Antibody Fv variants against toxin ParE3

The target is toxin ParE3 from Caulobacter vibrioides.

Target sequence: MGRVIRTRPVSGDLDRVFRDVCENNGVKVASAQLNRIESVFHRLSAFPRLGRDRSDLRPGLRTFSVKPWQVLYRLNGEDVVILRILDGRMNLAAQLGKKT

Starting Fv, with the heavy and light chains each numbered sequentially: VH: EVQLLESGGGLVQPGGSLRLSCAASGFTVSSYDMSWVRQAPGKGLEWVSSIIDGRGLMYYADSVKGRFTISRDNSKNTLYLQMNSLRAEDTAVYYCARDTVDSDGNEEYMDVWGQGTTVTVSS VL: QAVLTQPASLSASPGASASLTCTLRSGISVGDNNIYWYQQKPGSPPQYLLRYFSDSDKQQGSGVPSRFSGSKDASANAGILLISGLQSEDEADYYCMIHNFNAQVFGGGTKLTVL

Computed backbone of the complex, before any changes:
Amino acid sequence: MGRVIRTRPVSGDLDRVFRDVCENNGVKVASAQLNRIESVFHRLSAFPRLGRDRSDLRPGLRTFSVKPWQVLYRLNGEDVVILRILDGRMNLAAQLGKKT
Amino acid sequence: EVQLLESGGGLVQPGGSLRLSCAASGFTVSSYDMSWVRQAPGKGLEWVSSIIDGRGLMYYADSVKGRFTISRDNSKNTLYLQMNSLRAEDTAVYYCARDTVDSDGNEEYMDVWGQGTTVTVSS
Amino acid sequence: QAVLTQPASLSASPGASASLTCTLRSGISVGDNNIYWYQQKPGSPPQYLLRYFSDSDKQQGSGVPSRFSGSKDASANAGILLISGLQSEDEADYYCMIHNFNAQVFGGGTKLTVL
């Protein structure tokens, strides 16, 4: 069971998730959604291939749906490298090239 | 057969309230994202609000935040829009819509629409 | 300052083609967005037509004839709905839409008249 490594953009992505959910649903719901996303990180550490193979978008890319978001990650040996937390309703290829 | 039927529209004064209902048949409301879209007389479509998946995450257009509340009652298979502090610019036909994803599983679109219910806000 | 701009009306003859444009506001690139299209006939709710991101990343709505297609004009920062072989039942209002994060944003709509 490898580590979960969060890349630099992930903290910004989680902050945006929190703000957007909080503005529409309140603080308790926003905190619950961050916990839900972070629990997925633990599931991926145990089952690194659980997400969908999206090598069509970027070599080695995997995605796991936490609706309405997508967790974008790759494998580095036994470790899971979390790349981004993006809105699944927007085009992922376009979002992969963008700084948040 | 998948169907959506809106109700609860009517005439209301500015500052008043209404609750719209959207009865779903042929599918389970909690299994889909659901949306409200409105259309003012002679105008285009404007997205109002969506409720996401079985957990009930809610999103609102800036024009209605703090005044409108989307909700659903899974036991009645029904979507609601509670509209408070109504204004003249809220006058529209209100459509209920079911959101779904295309075959790639990522891109959402509204695949089933109701016939709409009319809200008139007049002083 | 509108996010999506569509011409108010367009006319074309039966059997001809119509090209409906959806221009994105400066600061929002058409190349970065899925462009969704909806049709609305008088007295009816809208119906989904198609989505276009690129020739390799697009989707036709169920039962939507192949004479409806999407494209983009990058130099105009616009999405395009092409309707070929126009029929009288194609007379309708047409709306483009994009997702802007958690919001859905519609254009003002184009009334297509088939003369």

All structures and binding outcomes here are model predictions, and experiments might show something different.

The first round tries heavy D104N+N106G+E108I in CDR-H3. Heavy D104 starts with a backbone hydrogen bond to target R52, heavy N106 hydrogen-bonds to target Q70, and heavy E108 forms salt bridges with target K67 and R89. The combination is predicted to be a probable setback, so the starting design stays. Those polar contacts vanish, though the isoleucine still rests against target R89. Removing an acid from between two basic residues may be the cost, but the three mutations cannot be separated.

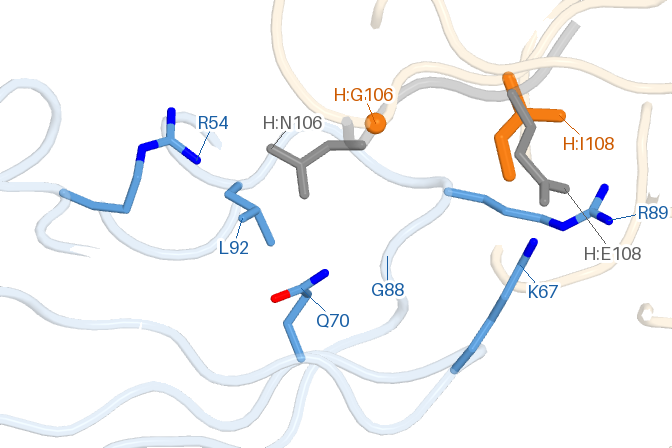
Heavy N106G+E108I near target K67, Q70 and R89, with old side chains gray, new ones orange and target residues blue. Each close-up shows one of several predicted models, with close polar atoms joined by dashes; the text counts only contacts that most of the models share.

Light H99W enlarges a CDR-L3 residue that lies against target R89. Scoring it suggests unchanged binding, and it is not kept. The tryptophan meets the same arginine and finds no other partner, so the larger ring seems to add little.

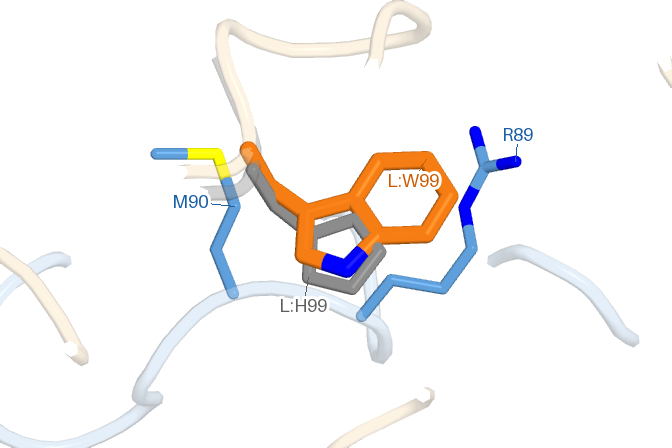
Light H99W beside target R89 and M90.

Light F53M replaces a CDR-L2 ring that touches target N91 and A94. Judged against the starting design, the variant's predicted hold is neither firmer nor looser, and the phenylalanine stays. Methionine keeps the contact with target N91 but not A94, which suggests that the latter is dispensable.

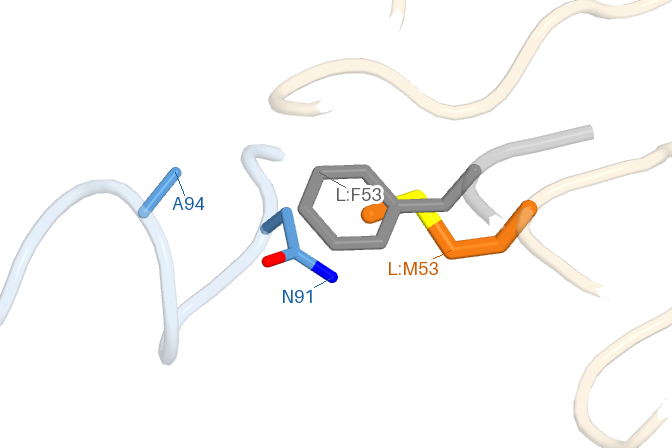
Light F53M beside target N91 and A94.

The next round combines heavy I52L with light F53I+Q104D. Heavy I52 in CDR-H2 touches target P68, light F53 covers target N91 and A94, and light Q104 in CDR-L3 only grazes target R89. The set is likely a wash for predicted binding and is dropped. The leucine still meets target P68, the isoleucine still meets target N91, and the aspartate gains a salt bridge to target R89. Losses elsewhere, including the bridge from light D32 to target K98, may offset that gain.

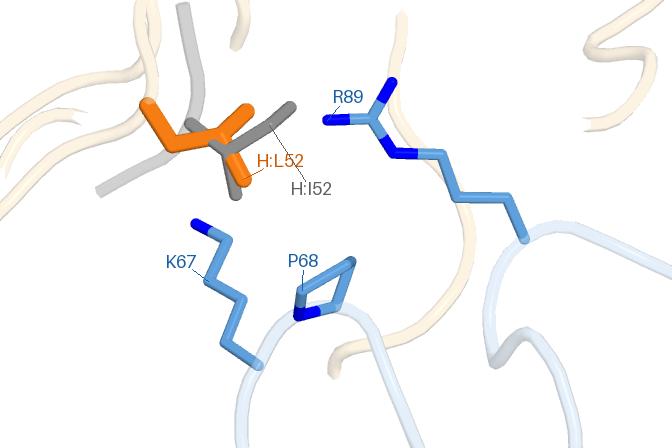
Heavy I52L with target K67, P68 and R89.

Heavy R55D reverses the charge of a CDR-H2 residue lying against target R36. Scoring it suggests better binding, and it becomes the best design so far. The aspartate stays against target R36, now in a salt bridge, and hydrogen-bonds to target Q33. Replacing a pair of positive charges with a complementary pair is the likely benefit. Nearby, heavy D53 switches its salt bridge from target R36 to K67.

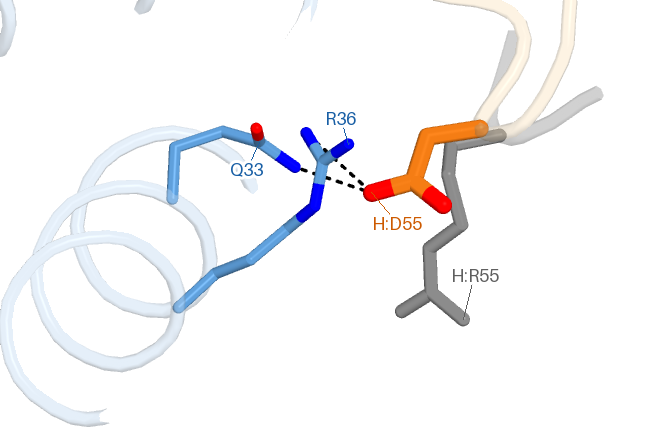
Heavy R55D beside target Q33 and R36.

On that background comes heavy G54N+M58K+E107Y. In CDR-H2, heavy G54 has no lasting contact and heavy M58 makes a backbone hydrogen bond to target N25; in CDR-H3, heavy E107 only brushes target G88 and N91. Against the best design so far, the modelled hold is firmer, and all three mutations carry forward. The tyrosine lies against target N91 and hydrogen-bonds to the backbone of target L92, while the asparagine finds no partner and the lysine keeps the existing backbone bond. The tyrosine's contacts change most, but this round cannot assign the credit.

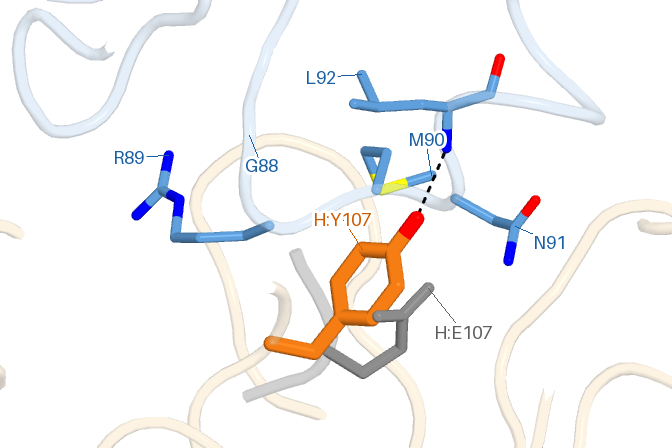
Heavy E107Y along target G88 to L92.

Light F53Y adds a hydroxyl to the ring that covers target N91 and A94. It is predicted to be a wash and is left out. Tyrosine touches the same two residues, and its hydroxyl makes no hydrogen bond to the target, so it apparently does the same job as phenylalanine.

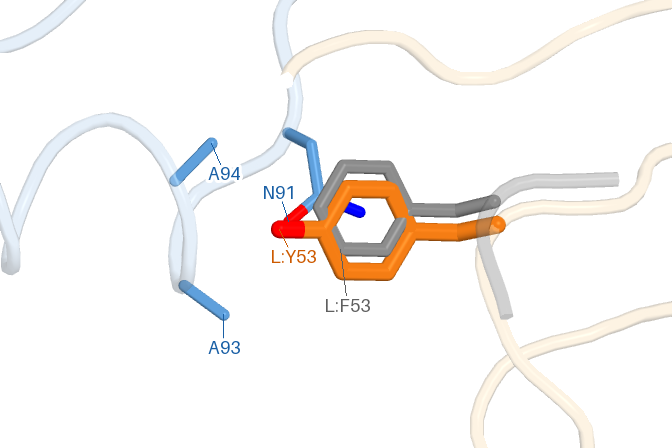
Light F53Y with target N91, A93 and A94.

Light F53N puts a small polar amide in place of that same ring over target N91 and A94. Scoring it suggests poorer binding, so the phenylalanine remains. The asparagine hydrogen-bonds to target N91, but the packing goes, and light N34 loses its own contacts with that residue. Since methionine, tyrosine and, in combination, isoleucine are tolerated, the position seems to need a sizeable nonpolar surface more than a hydrogen bond.

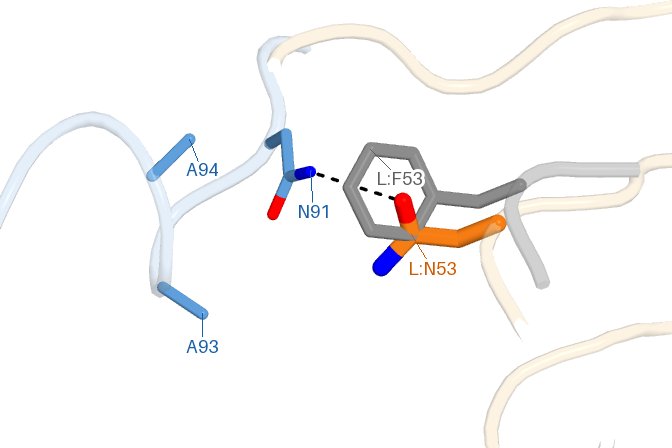
Light F53N with target N91, A93 and A94.

Light N102F alters a CDR-L3 residue that touches target D20 and hydrogen-bonds to target R89. The computed hold is about level with that of the best design so far, and the mutation is set aside. Phenylalanine keeps the contact with target D20 and gives up the hydrogen bond, which therefore looks replaceable.

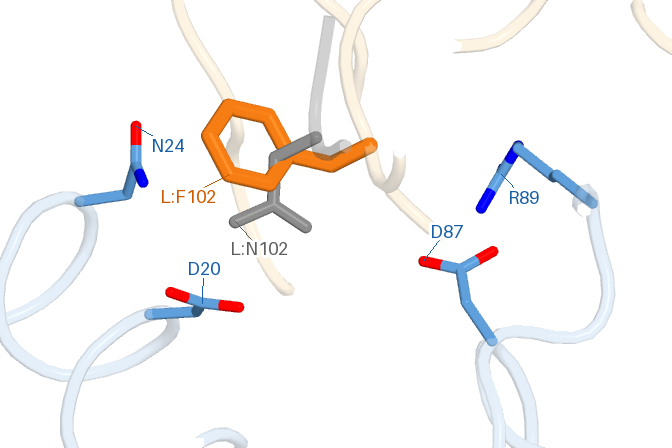
Light N102F among target D20, N24, D87 and R89.

Heavy Y59W enlarges a CDR-H2 aromatic that touches target N24 in the starting design. The prediction is a wash, and the tyrosine is retained. Tryptophan spreads across target D20, V21, N24 and W69, while heavy D104 and N106 lose their hydrogen bonds to target R52. Broader packing under one loop may be paid for at another.

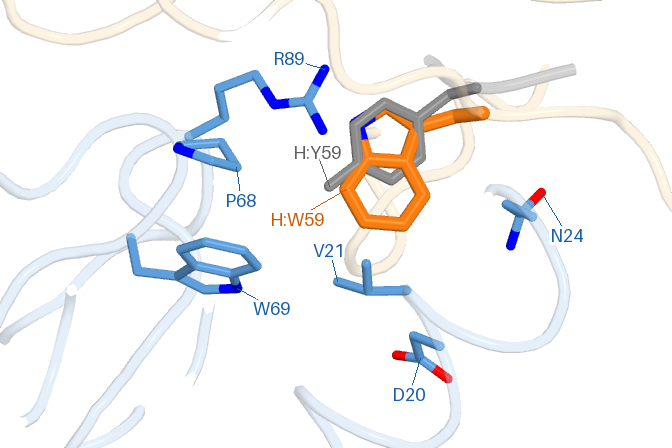
Heavy Y59W with target D20, V21, N24 and W69.

Heavy D53Q removes the charge from the CDR-H2 residue now in a salt bridge with target K67. Scoring it suggests better binding, and it joins the best design so far. The glutamine both hydrogen-bonds to target K67 and lies along it, and heavy L57 gains a contact with target V21. Heavy E108 still pairs with the lysine's charge, so a longer neutral side chain may serve better here than another acid.

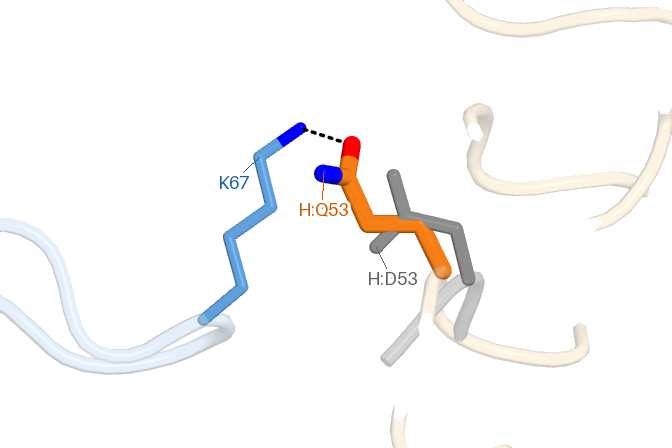
Heavy D53Q beside target K67.

Heavy Y107I replaces the CDR-H3 tyrosine that rests on target N91 and hydrogen-bonds both to it and to the backbone of target L92. Judged against the best design so far, the predicted hold is far looser, and the mutation is rejected. Isoleucine makes no stable contact, and heavy I52 and Q53 also lose contacts with target K67. A short, branched side chain with no hydroxyl probably can neither reach this site nor satisfy its polar groups.

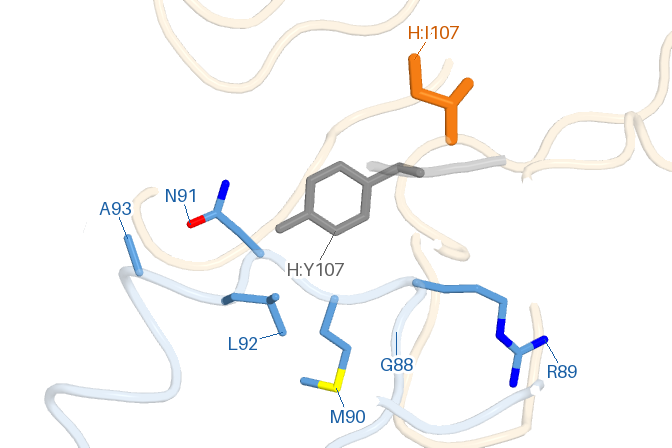
Heavy Y107I along target G88 to A93.

Heavy L57G strips the side chain from a CDR-H2 residue nestled among target V21, Q33, P68 and W69. It is a predicted setback, and the leucine stays. Glycine only skims target N25 and Q33, and heavy D55 loses its salt bridge to target R36. The leucine probably fills a largely hydrophobic patch and helps seat the neighboring part of the loop.

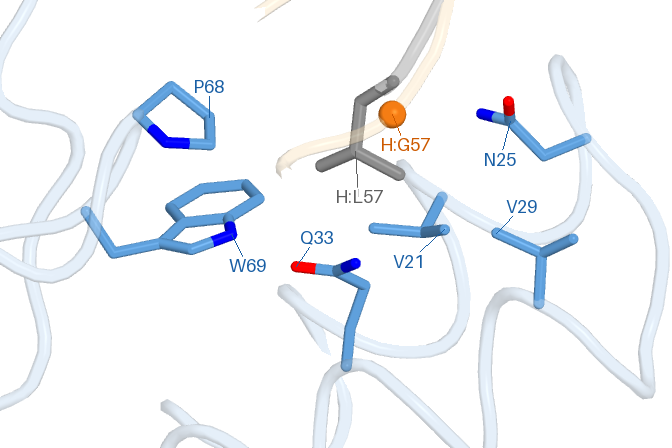
Heavy L57G with target V21, Q33, P68 and W69.

Heavy Y107W puts a larger aromatic in place of the tyrosine bonded to target N91 and the L92 backbone. Scoring it suggests much poorer binding, so it is not adopted. Tryptophan lies against target R89 instead, and in CDR-H2 the hydrogen bonds to target K67 and Q33 are lost. Taken with the isoleucine result, this suggests that the site depends on tyrosine's particular shape and hydroxyl, which hydrophobic bulk does not replace.

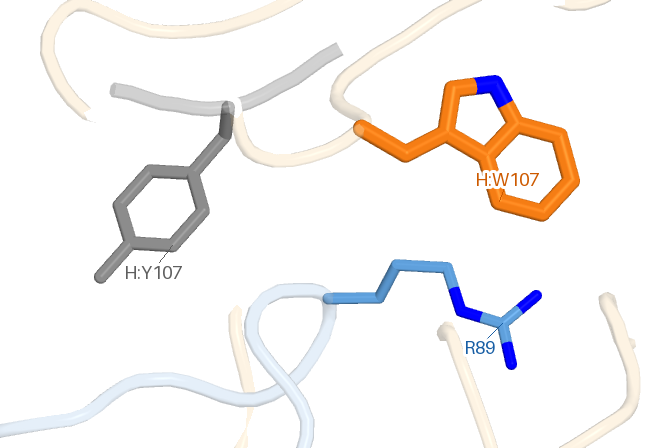
Heavy Y107W near target R89, with the previous binder overlaid on the new pose.

Light N33F+D57S+N102Y changes all three light CDRs. Light N33 scarcely reaches target M90, light D57 hydrogen-bonds to target N91, and light N102 hydrogen-bonds to target R89. The modelled hold is neither firmer nor looser, so the best design so far stands. The phenylalanine settles against target M90 and the tyrosine against target D20 and N24, while the serine hardly meets target N91. New packing may roughly balance the lost hydrogen bonds.

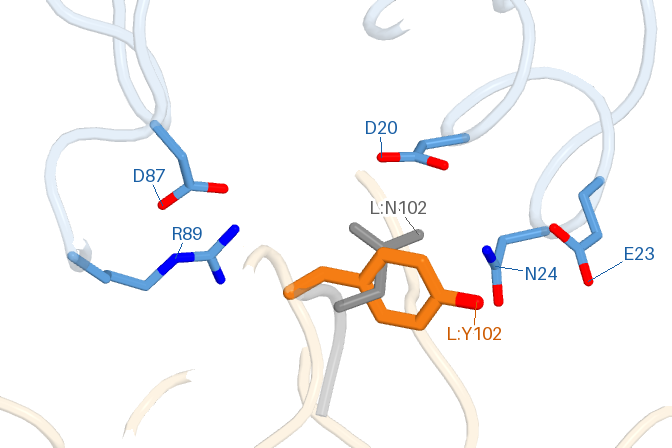
Light N102Y with target D20, N24 and R89.

The best design overall carries heavy D53Q+G54N+R55D+M58K+E107Y with an unchanged light chain. It is predicted to bind far better than the start, with a confidently modelled interface.

Final sequence: VH: EVQLLESGGGLVQPGGSLRLSCAASGFTVSSYDMSWVRQAPGKGLEWVSSIIQNDGLKYYADSVKGRFTISRDNSKNTLYLQMNSLRAEDTAVYYCARDTVDSDGNYEYMDVWGQGTTVTVSS VL: QAVLTQPASLSASPGASASLTCTLRSGISVGDNNIYWYQQKPGSPPQYLLRYFSDSDKQQGSGVPSRFSGSKDASANAGILLISGLQSEDEADYYCMIHNFNAQVFGGGTKLTVL

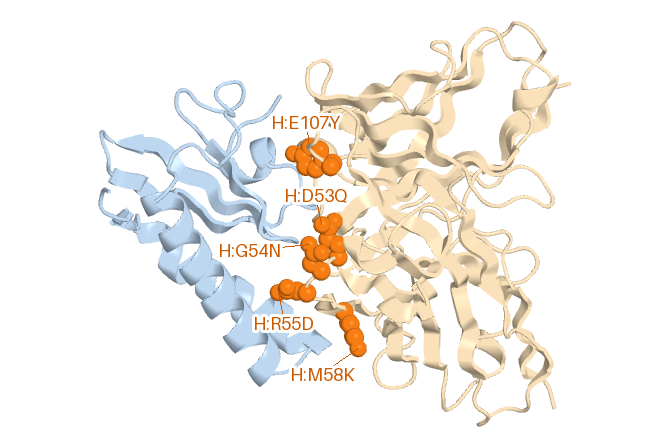
The whole final complex, with the target pale blue, the binder pale orange and side chains that differ from the start as orange spheres.

The predictions favor a binder anchored by CDR-H2 and CDR-H3. The strongest preference is for tyrosine at heavy 107, against target N91 and the L92 backbone. In CDR-H2 they favor an acid at heavy 55 facing target R36, a hydrophobic side chain such as leucine at heavy 57 over target V21, P68 and W69, and glutamine over aspartate at heavy 53 beside target K67. Heavy D104, N106 and E108, which meet the target's basic R52, R54 and K67, are probably worth keeping, though they are tested only together. Light 53 suits a sizeable, mostly nonpolar side chain against target N91.

The changes to avoid are isoleucine or tryptophan at heavy 107, arginine at heavy 55, glycine at heavy 57 and asparagine at light 53. Adding aromatic bulk at heavy 59, light 99 or light 102 brings no predicted gain, even where the new ring touches more of the target.